# Antibody substitutions against a Schaalia cardiffensis nucleotidyl transferase domain

How does an antibody grip a surface that is both greasy and charged? On this polymerase nucleotidyl transferase domain-containing protein from Schaalia cardiffensis, a helix carrying leucines and a valine lies beside acidic side chains and a loop bearing an arginine. Covering the nonpolar parts risks stripping water from the charges, which then need new partners.

The target sequence: MSTSTHLTPPVVMGEIMSRADEVRAIVRAHHGTGKIAVFGSQVTGKATKESDIDLLVEFGEGTSLLDVVAAEAELSELFGRPVDIMSFRASGYAADHARRQAVLLV

The starting antibody Fv: VH: EVQLVESGGGLVQPGGSLRLSCAASGFTINDYLIHWVRQAPGKGLEWVARIFAGLSYTNYADSVKGRFTISADTSKNTAYLQMNSLRAEDTAVYYCARDDVSTEDVYFDYWGQGTLVTVSS VL: DIQMTQSPSSLSASVGDRVTITCRASQDIDDFLAWYQQKPGKAPKLLIYSASTLQSGVPSRFSGSGSGTDFTLTISSLQPEDFATYYCQQLLSRPYTFGQGTKVEIK

All structures and outcomes here are computed, and none has been tested experimentally. Numbering is sequential along each chain. Antibody residues are marked VH or VL, and unmarked residues belong to the target. Each mutant is compared with the parent, the best design so far.

## VH tyrosine 57 to asparagine and aspartate 105 to methionine; VL aspartate 28 to tyrosine and leucine 92 to arginine

Is binding preserved, improved or reduced following these substitutions?

Prediction: Greatly reduced.

In the parent, VH Tyr57 lies against Val69, Glu72 and Ala73 and hydrogen-bonds to Glu72. VH Asp105 pairs with Arg89, VL Asp28 touches Tyr93, and VL Leu92 meets Met86. The mutant has no reliable placement, perhaps because it sacrifices a ring, a salt bridge and a nonpolar contact together.

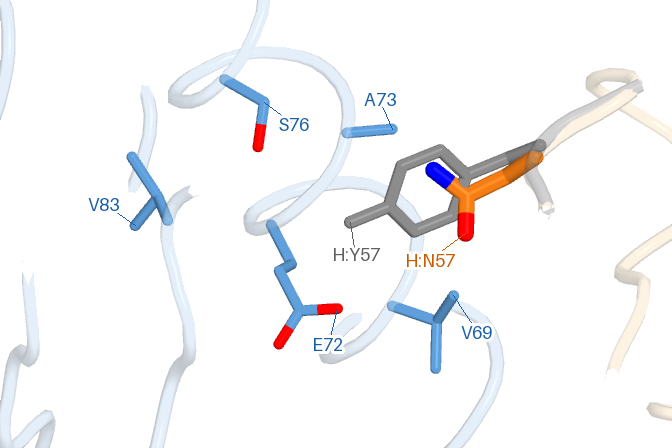
VH tyrosine 57 to asparagine, overlaid on the parent's pose near Val69, Glu72 and Ala73, with the old side chain gray, the new orange and target residues blue. Dashes in these pictures mark polar contacts in a single prediction; a bond that most other predictions lack is treated as absent in the text.

## VH tyrosine 57 to histidine and asparagine 59 to tyrosine; VL phenylalanine 32 to glutamine and leucine 92 to phenylalanine

True or false: these substitutions would favor binding.

Prediction: False; they would strongly disfavor it.

Histidine keeps a ring at VH 57 but has less reach, while glutamine removes the VL ring resting on Arg89. Larger side chains replace VH Asn59, which grazes Glu72, and VL Leu92, beside Met86. With the resulting complex uncertain, no single cause stands out.

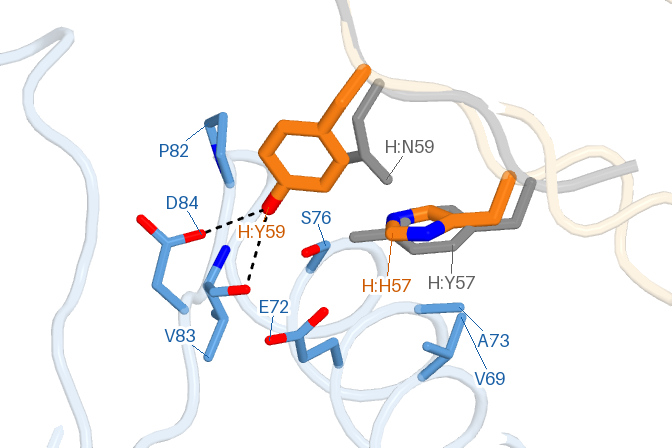
VH tyrosine 57 to histidine and asparagine 59 to tyrosine, near Val69, Glu72 and Asp84.

## VL serine 93 to lysine and arginine 94 to lysine

What does this pair do to binding?

Prediction: It strengthens binding.

VL Ser93 only brushes Asp84 and Met86. Lysine reaches farther, forming a salt bridge with Asp54 and laying its hydrocarbon stem against Met86. VL Lys94 keeps arginine's salt bridges to Glu72 and Asp84. The added charge on this acidic patch probably explains the gain, though neither substitution is tried alone. This mutant becomes the parent.

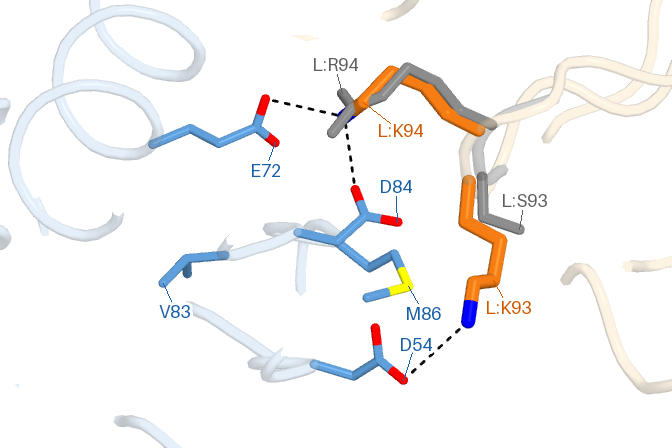
VL serine 93 and arginine 94, each to lysine, near Asp54, Glu72, Asp84 and Met86.

## VH aspartate 99 to serine; VL lysine 94 to alanine

Does this pair leave the target bound more firmly than the parent does?

Prediction: No, much less firmly.

VH Asp99 hardly contacts Leu65, whereas VL Lys94 bridges Glu72 and Asp84. Alanine can pair with neither carboxylate, making it the likelier reason that the mutant finds no convincing fit.

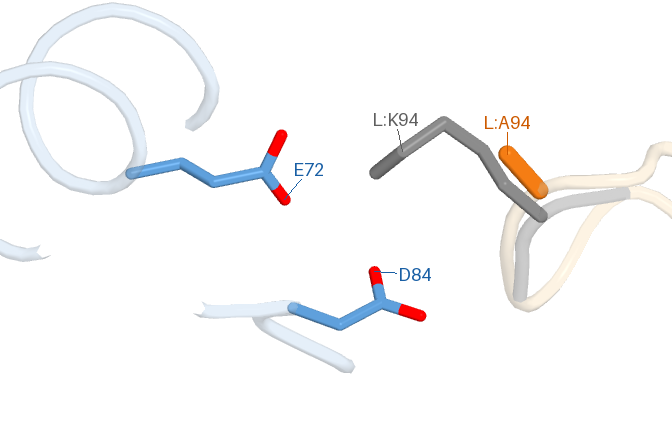
VL lysine 94 to alanine, overlaid on the parent's pose near Glu72 and Asp84.

## VH aspartate 31 to tyrosine and threonine 103 to histidine

Is this a gain-of-affinity pair?

Prediction: No, affinity falls sharply.

VH Asp31 skims Leu66, and tyrosine there makes no consistent contact. VH His103 retains threonine's backbone hydrogen bond to Leu65, and VH Val101 gains one to Leu66. Meanwhile, VH Leu33 loses Leu66 and Val69, and VH Arg50 also loses Val69. These modest shifts do not readily explain so large a drop.

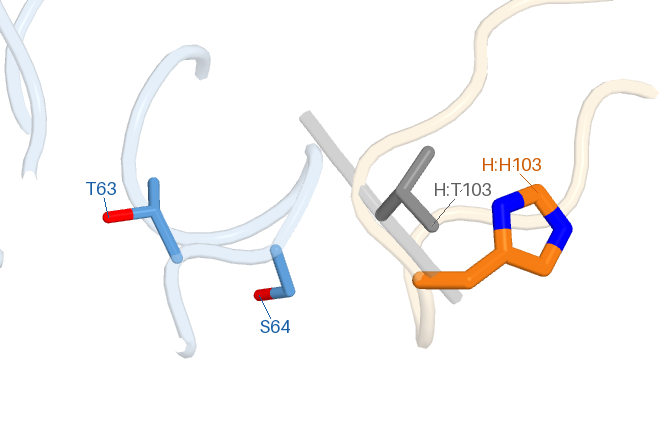
VH threonine 103 to histidine, near Thr63 and Ser64.

## VH arginine 50 to leucine, phenylalanine 52 to glycine and aspartate 105 to asparagine; VL phenylalanine 32 to histidine

Do these substitutions preserve, improve or reduce binding?

Prediction: They reduce it severely.

Neutral residues cannot keep the salt bridges from VH Arg50 to Glu72 and VH Asp105 to Arg89. Glycine removes the ring covering Leu66, Val69 and Ala70, and the VL ring against Arg89 becomes smaller and more polar. Any of these might contribute to the poorly defined complex.

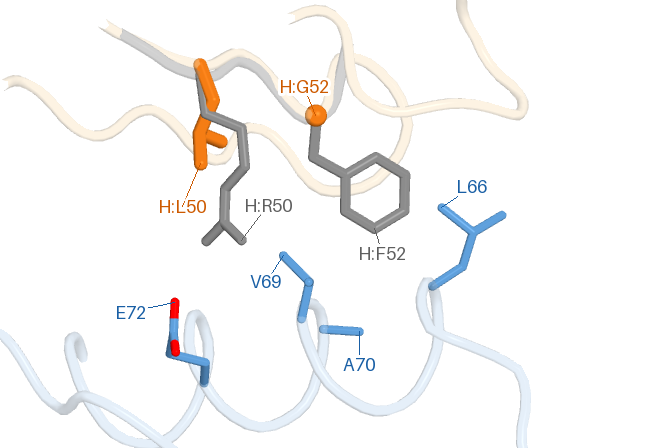
VH phenylalanine 52 to glycine and arginine 50 to leucine, overlaid on the parent's pose near Leu66, Val69, Ala70 and Glu72.

## VH tyrosine 32 to methionine; VL lysine 94 to tyrosine

True or false: this pair would favor binding over the parent.

Prediction: False; binding would be far weaker.

VH Tyr32 makes only glancing contact with Leu66. At VL 94, tyrosine offers a hydrogen-bond donor but no positive charge for Glu72 and Asp84. The mutant cannot be placed with confidence, suggesting that a hydroxyl is a poor stand-in.

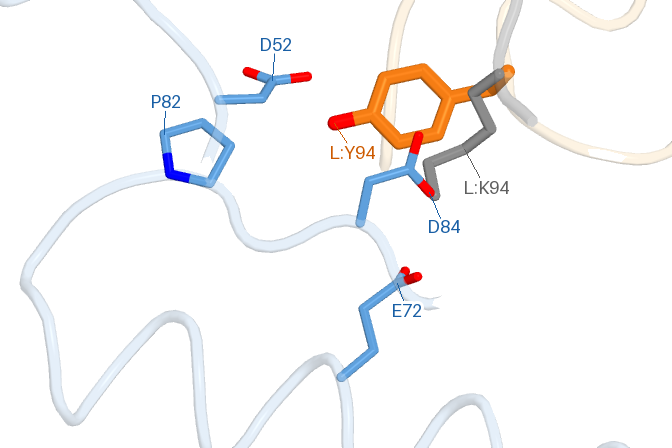
VL lysine 94 to tyrosine, overlaid on the parent's pose near Glu72 and Asp84.

## VH valine 101 to isoleucine; VL aspartate 31 to glutamate

What does adding one carbon at each position do to binding?

Prediction: It weakens binding greatly.

VH Ile101 still nestles against Leu65 and Leu66, trading a backbone hydrogen bond with Ser64 for one with Leu66. VL Glu31 keeps its charge but loses the salt bridge to Arg89, so length may matter here. VH Leu33, Arg50 and Phe52 also slip off Leu66, Val69 and Ala70, respectively.

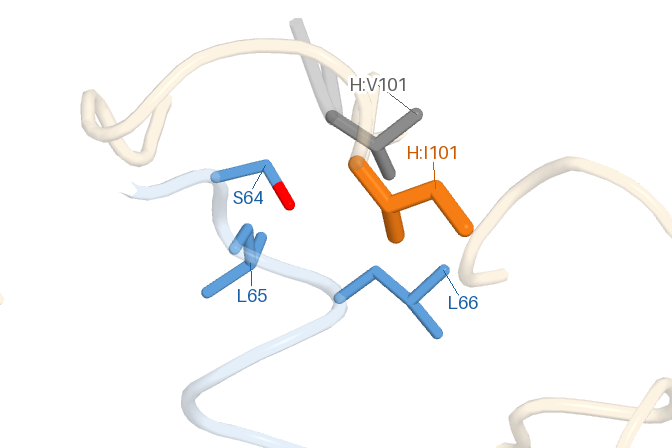
VH valine 101 to isoleucine, near Ser64, Leu65 and Leu66.

## VH tyrosine 57 to tryptophan and asparagine 59 to isoleucine; VL aspartate 28 to glutamate and lysine 93 to arginine

Does this mutant hold the target more firmly?

Prediction: No, far less firmly.

Tryptophan lacks the hydroxyl that VH Tyr57 can offer Glu72, and isoleucine puts a nonpolar group near the same carboxylate. The VL substitutions preserve charge but change reach, near Tyr93 and Ala94 for VL 28 and Asp54 for VL 93. No dependable structure emerges to separate these effects.

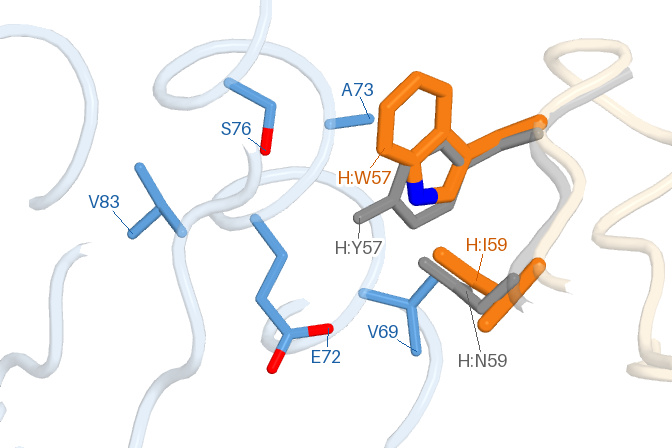
VH tyrosine 57 to tryptophan and asparagine 59 to isoleucine, near Val69, Glu72 and Ala73.

## VH aspartate 31 to serine, threonine 103 to aspartate and glutamate 104 to arginine; VL aspartate 30 to phenylalanine

Do these substitutions raise affinity?

Prediction: No, they lower it substantially.

The parent's VH Thr103 and Glu104 form backbone hydrogen bonds with Leu65 and Thr63, and VH Glu104 also bonds to Ser87. Arginine there could repel Arg89. VH Asp31 and VL Asp30 contribute less, touching Leu66 and Ala94. The mutant's position is unresolved, so repulsion remains a guess.

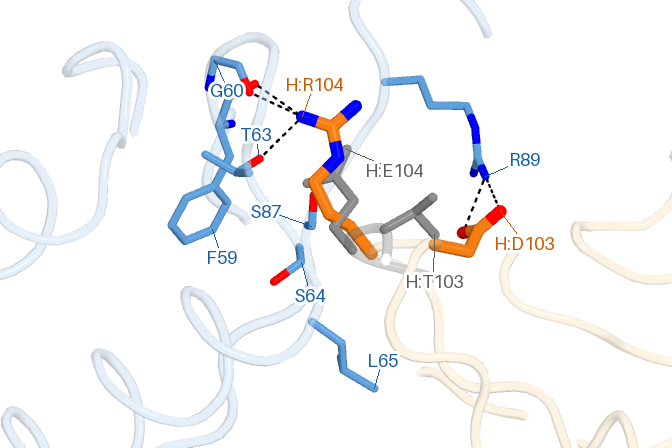
VH glutamate 104 to arginine and threonine 103 to aspartate, near Thr63, Leu65, Ser87 and Arg89.

## VH asparagine 59 to serine; VL lysine 94 to phenylalanine

Is binding preserved, improved or reduced with this pair?

Prediction: Heavily reduced.

VH Asn59 has little contact with Glu72 to lose. Phenylalanine at VL 94, however, offers a nonpolar ring to the two carboxylates that lysine paired with. That mismatch plausibly explains the lack of a settled complex.

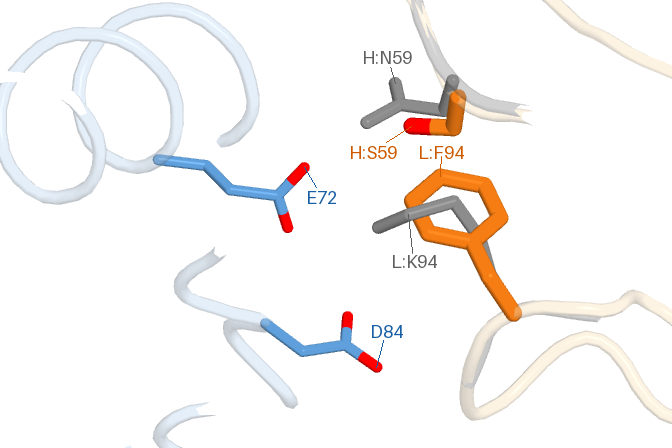
VL lysine 94 to phenylalanine and VH asparagine 59 to serine, overlaid on the parent's pose near Glu72 and Asp84.

## VH aspartate 100 to glycine; VL leucine 92 to glycine, lysine 93 to phenylalanine and lysine 94 to serine

True or false: these substitutions would help binding.

Prediction: False; they would hurt it badly.

Both lysines go, taking away the positive charges facing Asp54, Glu72 and Asp84. The glycines remove VL Leu92's contact with Met86 and VH Asp100's slight one with Leu65, and may loosen both loops. No trustworthy arrangement results.

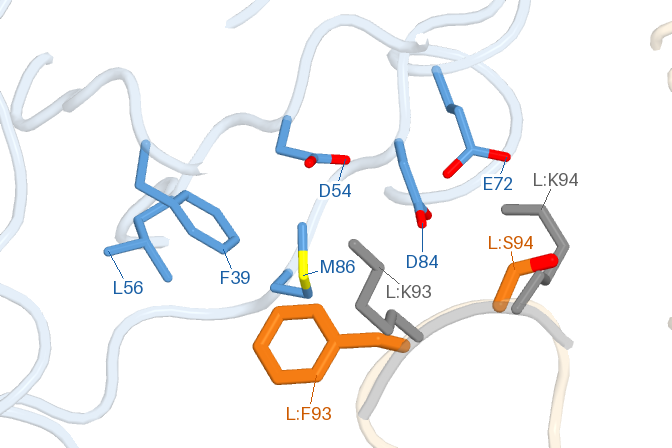
VL lysine 93 to phenylalanine and lysine 94 to serine, overlaid on the parent's pose near Asp54, Glu72, Asp84 and Met86.

## VH leucine 33 to serine and tyrosine 57 to tryptophan

What happens to binding with this pair?

Prediction: It weakens dramatically.

VH Leu33 covers Leu65, Leu66 and Val69, which small, polar serine is ill suited to do. Tryptophan again alters the ring facing Val69, Glu72 and Ala73. The mutant's orientation is uncertain, and either substitution could be responsible.

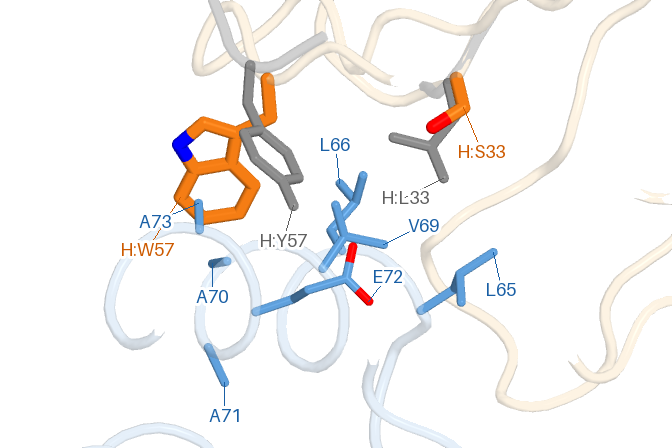
VH tyrosine 57 to tryptophan and leucine 33 to serine, overlaid on the parent's pose near Leu65, Leu66, Val69 and Glu72.

## VH valine 101 to phenylalanine and glutamate 104 to isoleucine

Is the target bound more firmly after these substitutions?

Prediction: No, much more loosely.

Phenylalanine adds bulk where VH Val101 meets Leu65 and Leu66, and isoleucine has no polar side chain to replace VH Glu104's hydrogen bond to Ser87. Without a credible modelled complex, the cause stays open.

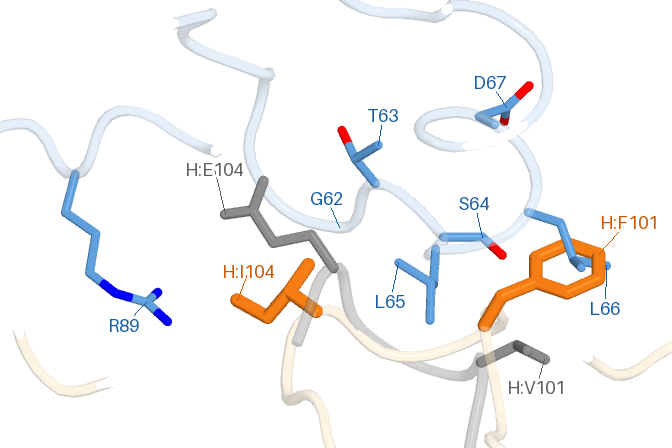
VH glutamate 104 to isoleucine and valine 101 to phenylalanine, overlaid on the parent's pose near Thr63, Leu65, Leu66 and Arg89.

## VH phenylalanine 52 to leucine, aspartate 99 to threonine, glutamate 104 to tyrosine and valine 106 to tyrosine

Is this a gain-of-affinity combination?

Prediction: Yes, affinity improves.

VH Tyr104 gives up the backbone bond to Thr63 but keeps a hydrogen bond to Ser87 and now presses against Thr63, Val68 and Arg89. VH Tyr106 takes over valine's contact with Leu65, which VH Thr99, like aspartate, scarcely reaches. VH Val101 gains a backbone bond to Leu66, and VL Asp30 engages Phe88 and the Arg89 backbone.

In exchange, VH Leu52 keeps only Val69 of phenylalanine's partners, and VH Leu33 leaves the helix. The broader contact at VH 104 is a plausible source of the gain, but it is not isolated. All four substitutions carry into the new parent.

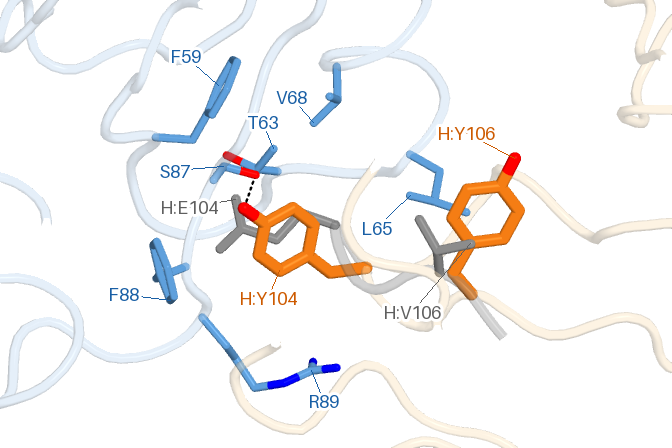
VH glutamate 104 and valine 106, each to tyrosine, near Thr63, Leu65, Val68, Ser87 and Arg89.

## VH valine 101 to tyrosine and tyrosine 104 to isoleucine; VL aspartate 31 to glutamine and leucine 92 to tyrosine

Is binding preserved, improved or reduced following these changes?

Prediction: Reduced.

VH Tyr101 keeps valine's contacts with Leu65 and Leu66, and VL Tyr92 still meets Met86. But VH Ile104 touches only Thr63, VL Gln31 abandons Arg89, and VL Asp30 loses Phe88 and Arg89. VL Lys93 also loses a contact with Phe39. VH Leu33 and Arg50 regain some helix packing, apparently too little to offset the losses around Arg89.

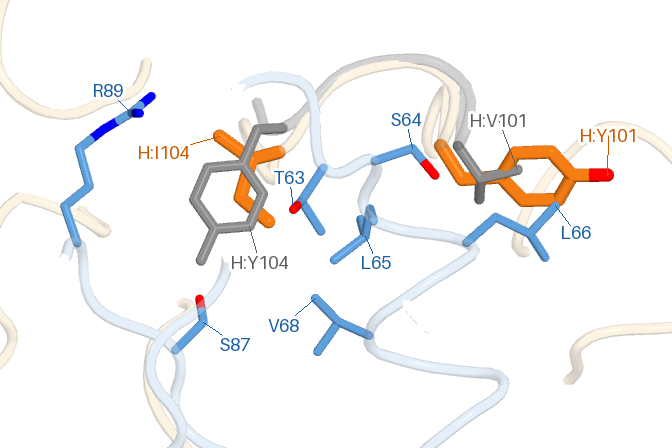
VH tyrosine 104 to isoleucine and valine 101 to tyrosine, near Leu65, Leu66, Ser87 and Arg89.

## What this target wants from a binder

The best design combines VL Lys93 and Lys94 with VH Leu52, Thr99, Tyr104 and Tyr106. It is predicted to bind far better than the starting antibody, with a confidently modelled interface.

Its sequence: VH: EVQLVESGGGLVQPGGSLRLSCAASGFTINDYLIHWVRQAPGKGLEWVARILAGLSYTNYADSVKGRFTISADTSKNTAYLQMNSLRAEDTAVYYCARTDVSTYDYYFDYWGQGTLVTVSS VL: DIQMTQSPSSLSASVGDRVTITCRASQDIDDFLAWYQQKPGKAPKLLIYSASTLQSGVPSRFSGSGSGTDFTLTISSLQPEDFATYYCQQLLKKPYTFGQGTKVEIK

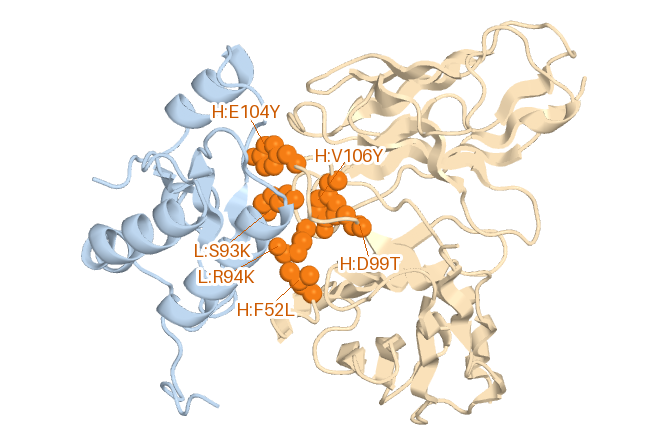
The final complex, with the target pale blue, the antibody pale orange and side chains that differ from the start shown as orange spheres.

Every mutant changes several residues, so lessons about single positions are inferences. The predictions favor positive charge at the acidic patch: VL Lys93 for Asp54 and Asp84, VL Lys94 for Glu72 and Asp84, and VH Arg50 for Glu72. Around Arg89, they favor aspartates at VL 30, VL 31 and VH 105, with rings at VL 32 and VH 104, where tyrosine also hydrogen-bonds to Ser87.

Along the helix, they favor backbone hydrogen bonds from VH 101 and 103, packing from VH Val101, Leu52, Leu55 and Tyr106, and VH Tyr57 for both packing and a hydrogen bond to Glu72. VL Leu92 covers Met86.

The changes to avoid are those that accompany predicted losses: a neutral residue at VL 94, replacement of VH Tyr57, isoleucine or arginine at VH 104, and longer side chains at VL 31, even one that keeps the negative charge.